Engineer: How does a nanobody grip a surface where a few greasy side chains lie among lysines, acids and glutamines that prefer water? The target is a DUF5590 domain-containing protein from Ligilactobacillus.

Target: MYNRGKVFYGVEGLDAKNKEVYAIISENGKKISIYSKNKVIDQLKARQLVQQERNPKKITKLALGMYHNKPVWEVTYYNQNNKLCYDLLSLKDGHVMQSIQNI

Starting nanobody: QVQLQESGGGLVQPGGSLRLSCAASGSTFSFRPLGWYRQAPGKQRELVAAITLVGDPNYADSVKGRFTISRDNAKNTVYLQMNSLKPEDTAVYYCTAERVLTNEKYWGQGTQVTVSS

Predicted complex (target, then binder):
């Protein structure tokens, strides 16, 4: 349904060339995936996209994760009817990979 | 609702150039992947070029090095610069915009490009 069975840790940082990156780290710390921020949808753009296209009342989670080995933004929000919603967006291009409305 | 209008098509000799434009109304391009498709007579519609929300382009092999896609989000416009045109580029060209949160794709009405020797 949504990515509740897996926990990932997202961090922002710099690579060796002082370029901004996202690192997505598996729960056990053994798998690390690194993405250049200028090649992906950054946090601000992901928030703006959801705000503009969904008009949520409140975004309660906006976090990096992995879904089927692809990097994602996990977005949890309340809609204008106060129902909990979940969008899973591709980090690379912003396309929805899973959406659950009115939980 | 996004409404898309292409322009810039026409008749051109082989080796010539055209620049297609596509303007959006009713909604903004800012958060939409954009693209150009073409359909030649008797053929299926095919992707020509696409450009992501962050400006990262992708091209069909048949047009790489000759065509350039670009976007101007302030003008709600996407462009296709077509250089070194060949007769096989003759087609109706359609611009597209996607709504990424629903995966809906919107299409323009198309503009004819004819490359004739």
């Amino acid at each position: 349904m949504y990515n509740r069975g897996k926990v990932f840790y997202g961090v922002e940082g710099l690579d060796a060339k002082n370029k901004e990156v996202y690192a997505i780290i598996s729960e056990n710390g053994k798998k690390i995936s690194i993405y250049s921020k200028n090649k992906v949808i950054d946090q601000l753009k992901a928030r703006q996209l959801v705000q503009q296209e969904r008009n949520p009342k409140k975004i309660t989670k906006l976090a990096l994760g992995m879904y089927h080995n692809k990097p994602v933004w996990e977005v949890t929000y309340y809609n204008q009817n106060n129902k909990l919603c979940y969008d899973l967006l591709s980090l690379k291009d912003g396309h929805v990979m899973q959406s659950i409305q009115n939980i | 609702q996004v409404q898309l209008q292409e322009s810039g098509g026409g008749l051109v000799q082989p080796g010539g150039s055209l620049r297609l434009s596509c303007a959006a109304s009713g909604s903004t391009f800012s958060f939409r992947p954009l693209g150009w498709y073409r359909q030649a007579p008797g053929k299926q519609r095919e992707l020509v070029a696409a450009i992501t929300l962050v400006g990262d382009p992708n091209y069909a092999d048949s047009v790489k090095g000759r065509f350039t896609i670009s976007r101007d989000n302030a003008k709600n416009t996407v462009y296709l610069q077509m250089n070194s045109l060949k007769p096989e580029d003759t087609a109706v060209y359609y611009c597209t915009a996607e709504r990424v949160l629903t995966n809906e794709k919107y299409w323009g009405q198309g503009t004819q490009v004819t490359v004739s020797s």

Analyst: It has to cover nonpolar atoms without stranding polar ones. Every structure and outcome here is computed, and none is measured. Numbering runs sequentially along each chain, not by an antibody scheme. Each swap changes the binder and is judged against the parent sequence, the best design so far.

Engineer: What does L53->R in CDR2 do?

Analyst: Computed binding goes down. Neither version settles into a reliable position on the target, so contacts cannot explain why.

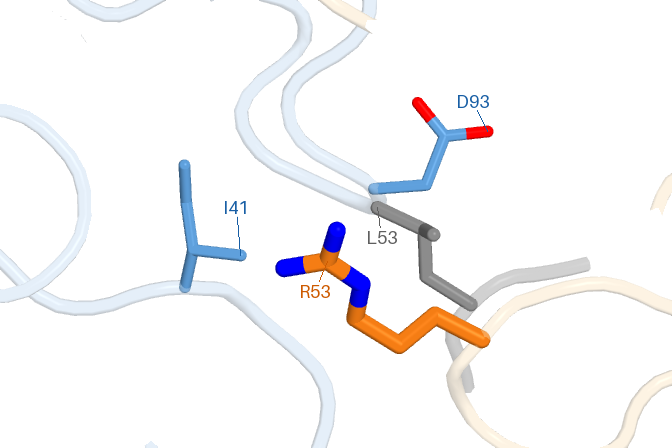
L53->R near target I41 and D93, with the old binder overlaid on the new pose, the old side chain gray, the new orange and target residues blue. Only one of the repeated predictions is pictured each time, with dashes for its possible hydrogen bonds; the text counts only contacts that most of the models share.

Engineer: And R32->Q in CDR1?

Analyst: It is predicted to bind more weakly. A neutral amide replaces a positive charge, but the binder's placement remains uncertain.

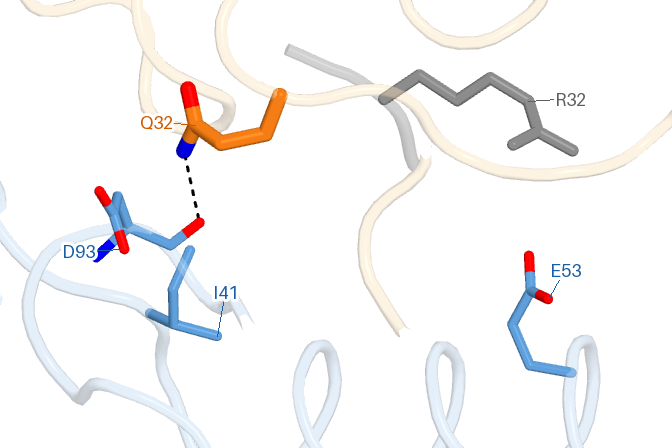
R32->Q with target I41, E53 and D93.

Engineer: What about R32->L?

Analyst: Computed binding goes up, and this becomes the parent sequence. The nanobody now has a defined placement, though L32 makes no lasting contact with the target. The benefit may be indirect, perhaps through loop shape. Losing the charge seems insufficient, since glutamine removes it too.

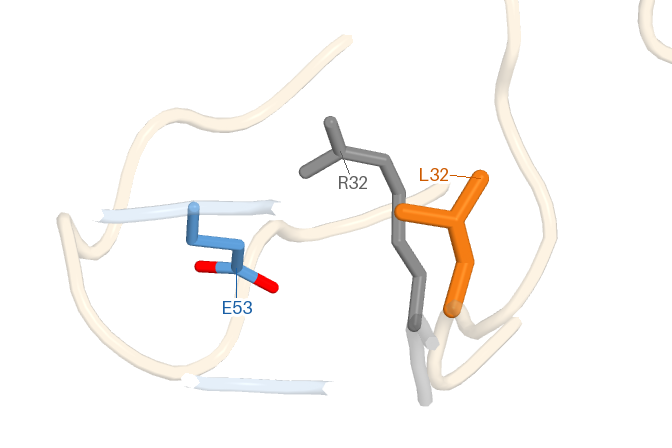
R32->L with target E53.

Engineer: How does L101->P in CDR3 fare?

Analyst: Predicted binding weakens. The leucine rests against target V50, E53, R54 and L89, with a backbone hydrogen bond to E53, while the proline variant has no dependable placement. Proline lacks a backbone NH and restricts the loop, either of which could disturb that arrangement.

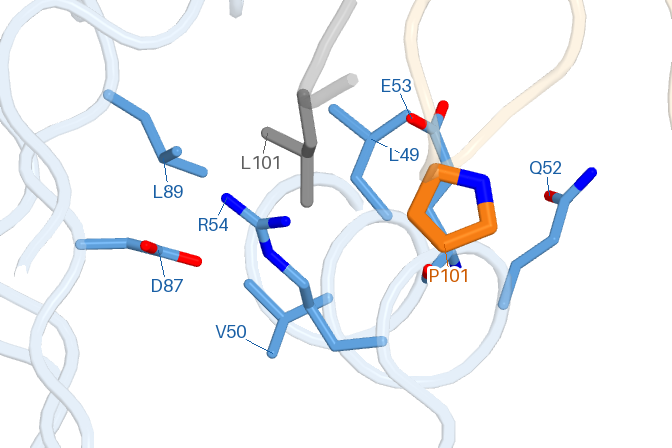
L101->P overlaid on the earlier pose, near target V50, E53, R54 and L89.

Engineer: What happens with V54->I in CDR2?

Analyst: Computed binding drops. Valine lies against target K39 and V40, and with isoleucine the docking becomes uncertain. Even one extra carbon may fit poorly here.

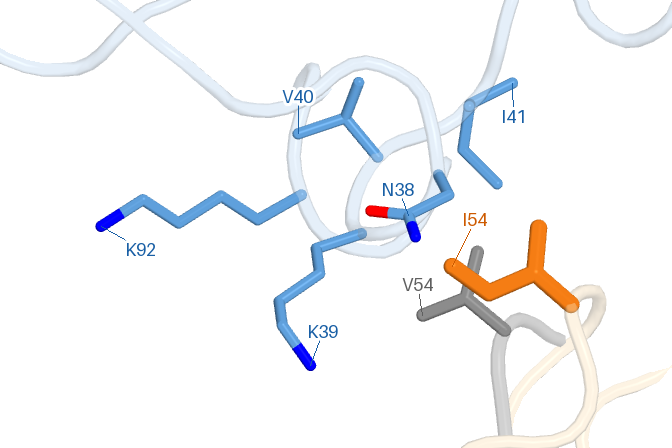
V54->I beside target K39, V40 and I41.

Engineer: And R99->E in CDR3?

Analyst: It is predicted to bind far more weakly. Arginine leans on target E53, and the glutamate variant has no clear placement. Putting an acid beside that acid plausibly turns attraction into repulsion.

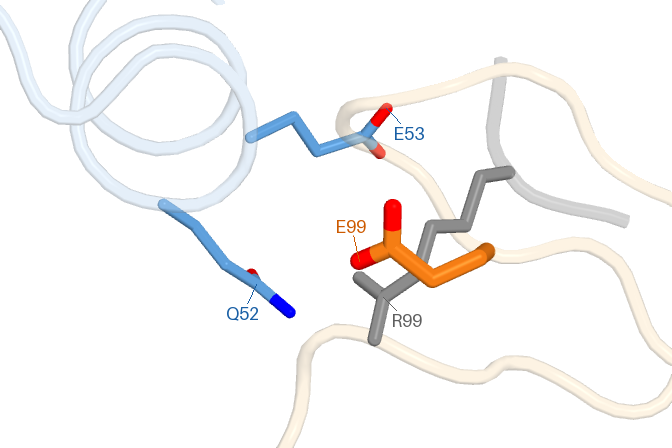
R99->E overlaid on the earlier pose, near target Q52 and E53.

Engineer: Back in CDR2, what does V54->A give?

Analyst: A steep fall in computed binding, with no trustworthy docking. Alanine's lone methyl probably cannot cover target K39 and V40 as valine does.

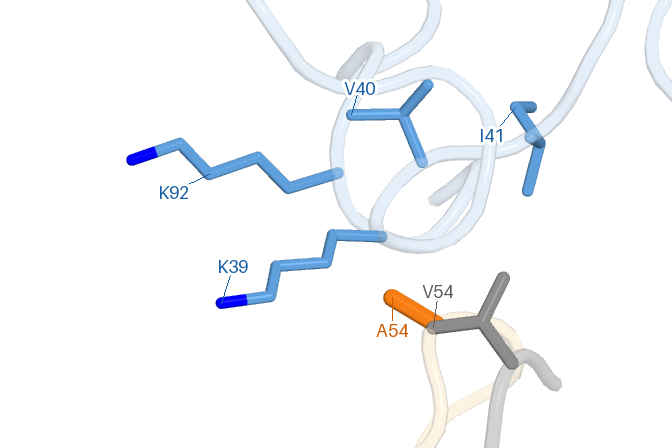
V54->A beside target K39, V40 and I41.

Engineer: How about F31->I in CDR1?

Analyst: Computed binding goes down. The ring lies against K45 and Q48 on a target helix, whereas isoleucine leaves the complex poorly defined. A flat ring may cover the carbon stems of those polar residues better than a branched chain can.

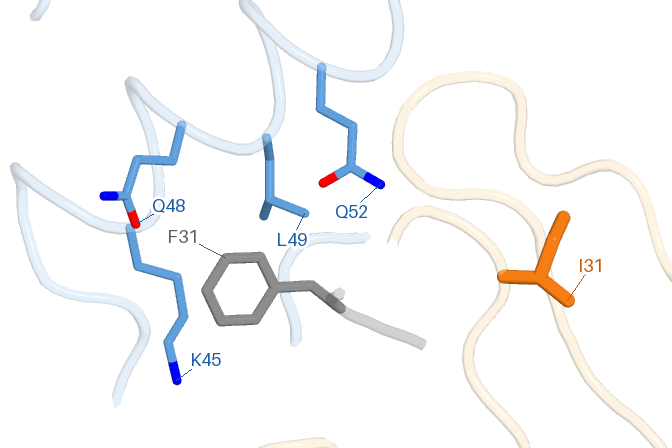
F31->I overlaid on the earlier pose, near target K45, Q48, L49 and Q52.

Engineer: What comes of L101->V?

Analyst: It is predicted to bind more tightly, and joins R32->L in the parent sequence. Valine keeps the contacts with target E53, R54 and L89 and the backbone bond to E53, while trading V50 for L49. Binder T102 also gains packing against E53. The shorter side chain may let the loop sit closer.

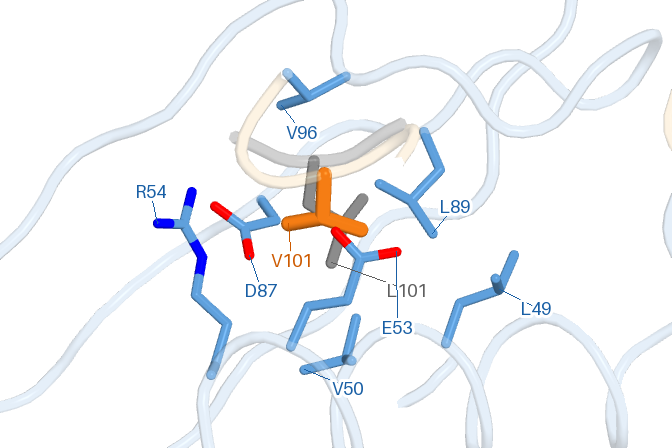
L101->V among target L49, V50, E53, R54 and L89.

Engineer: And its CDR3 neighbour, T102->D?

Analyst: Computed binding falls sharply. Threonine touches target E53 and hydrogen-bonds to it through both backbone and side chain. With aspartate no reliable complex emerges, probably because a hydrogen-bond donor gives way to a charge that repels E53.

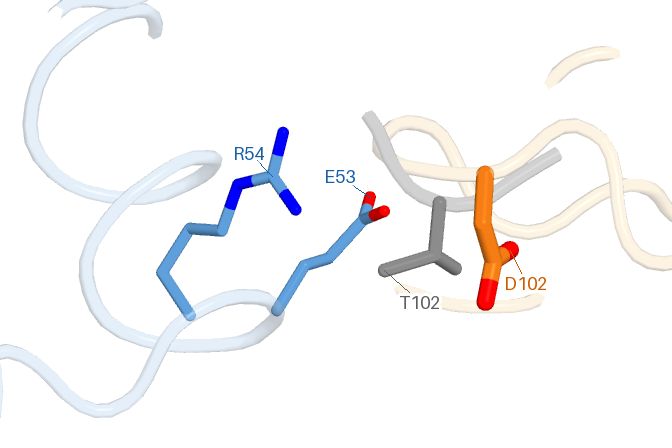
T102->D overlaid on the earlier pose, near target E53 and R54.

Engineer: What does the round with F31->V show?

Analyst: Much weaker predicted binding. In this parent sequence the ring spans target K45, Q48, L49 and Q52, and valine leaves the docking unresolved. As with isoleucine, a smaller branched group seems unable to replace that broad face.

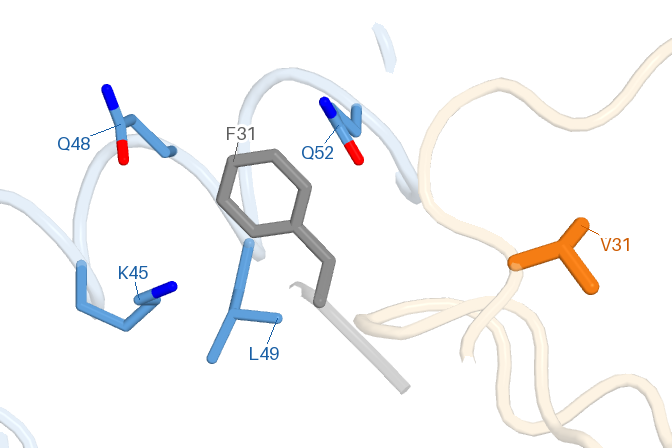
F31->V overlaid on the earlier pose, near target K45, Q48, L49 and Q52.

Engineer: How does N103->D in CDR3 do?

Analyst: Computed binding goes far down. Asparagine only grazes target H95 and V96, so its contacts hardly explain why the variant loses a clear placement. The added negative charge may be unwelcome near the target's acids.

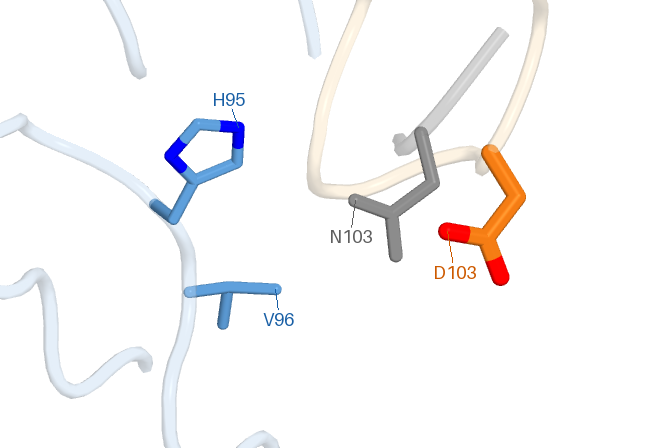
N103->D overlaid on the earlier pose, near target H95 and V96.

Engineer: What about V54->F?

Analyst: It is predicted to bind more weakly. The ring touches target V40 and I41 instead of K39 and V40, and binder L53 loses its own contact with I41. The larger group seems to displace its neighbour. Together with alanine and isoleucine, this suggests a spot sized for valine.

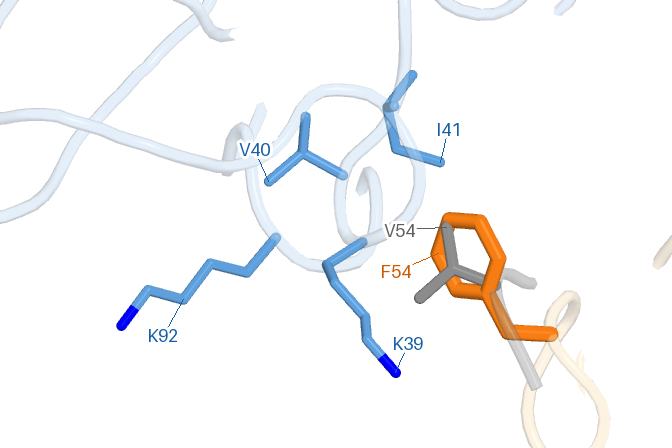
V54->F beside target K39, V40 and I41.

Engineer: And T102->S?

Analyst: Computed binding declines. Serine keeps the backbone bond to target E53 but loses the side-chain bond and the packing, although binder V101 gains contact with target V96. Threonine's methyl may both supply surface and orient the hydroxyl.

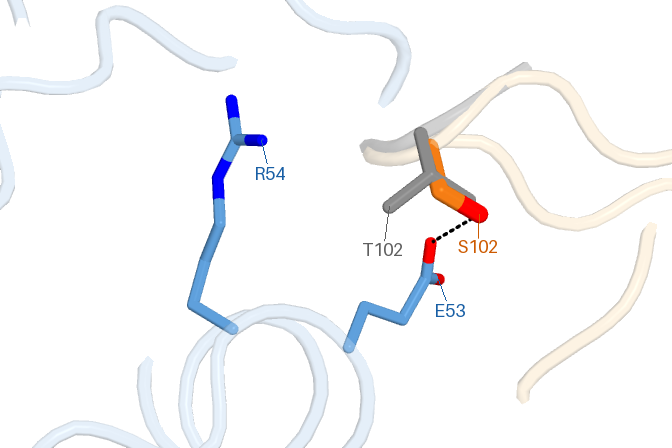
T102->S beside target E53 and R54.

Engineer: What does T52->N in CDR2 do?

Analyst: Computed binding rises, and the swap enters the parent sequence. Threonine has no persistent target contact, while asparagine just brushes target D93. Its amide could suit that acid, but so faint a contact is a tentative explanation.

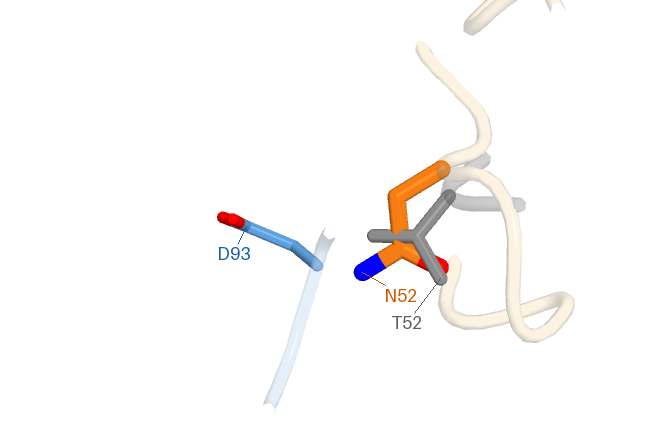
T52->N beside target D93.

Engineer: How does E98->T in CDR3 fare?

Analyst: It is predicted to bind much more weakly. Glutamate hydrogen-bonds to target H95, whereas threonine makes no stable contact, presumably because it is too short. Binder V101 also trades target L89 for V96, suggesting that the loop shifts without that tether.

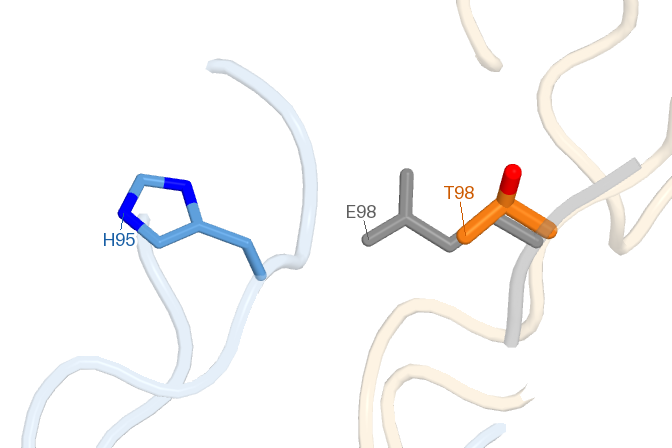
E98->T beside target H95.

Engineer: And V100->R in the same loop?

Analyst: Computed binding plunges. Valine nestles against target L49, G94 and H95, while its backbone hydrogen-bonds to E53 and to the backbone of V96. The arginine variant has no credible placement. A long, charged side chain probably cannot fit where the two chains come so close.

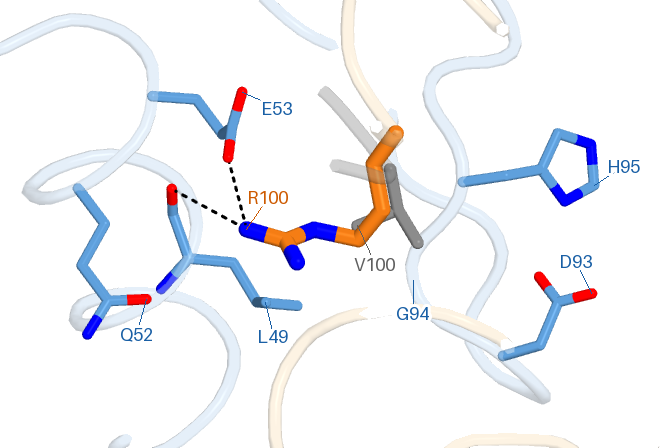
V100->R among target L49, E53, G94 and H95.

Engineer: Which design is best overall?

Analyst: The one carrying R32->L/T52->N/L101->V. It is predicted to bind far more tightly than the start, with moderate confidence in the modelled interface.

Final nanobody: QVQLQESGGGLVQPGGSLRLSCAASGSTFSFLPLGWYRQAPGKQRELVAAINLVGDPNYADSVKGRFTISRDNAKNTVYLQMNSLKPEDTAVYYCTAERVVTNEKYWGQGTQVTVSS

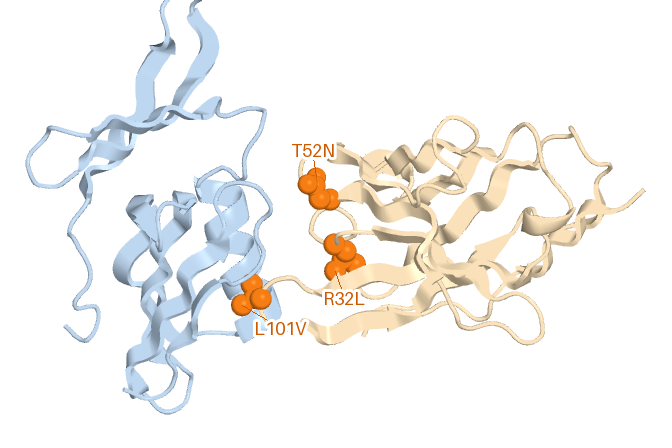
The whole final complex, with the target pale blue, the binder pale orange and side chains that differ from the start as orange spheres.

Engineer: So what does this target want from a binder?

Analyst: The predictions favor a CDR3 that fits closely around target E53, with backbone hydrogen bonds from binder positions 100 to 102. Compact nonpolar valines at 100 and 101 cover target L49, and the second also reaches L89. Binder R99 and T102 offer E53 a positive neighbour and a small, branched polar one, while a long acid at 98 reaches target H95.

Around that core, they favor an aromatic ring at binder 31 against the target helix, beside a backbone bond from binder S30 to target K45. Leucine at 53 covers target I41 and L49, and valine at 54 meets K39 and V40. Leucine at 32 and asparagine at 52 help with little or no direct contact.

They disfavor acids at binder 99, 102 and 103, arginine at 53 or 100, and proline at 101. Smaller side chains at 31, 98 or 102 also lower computed binding, as does every change of size tried at 54.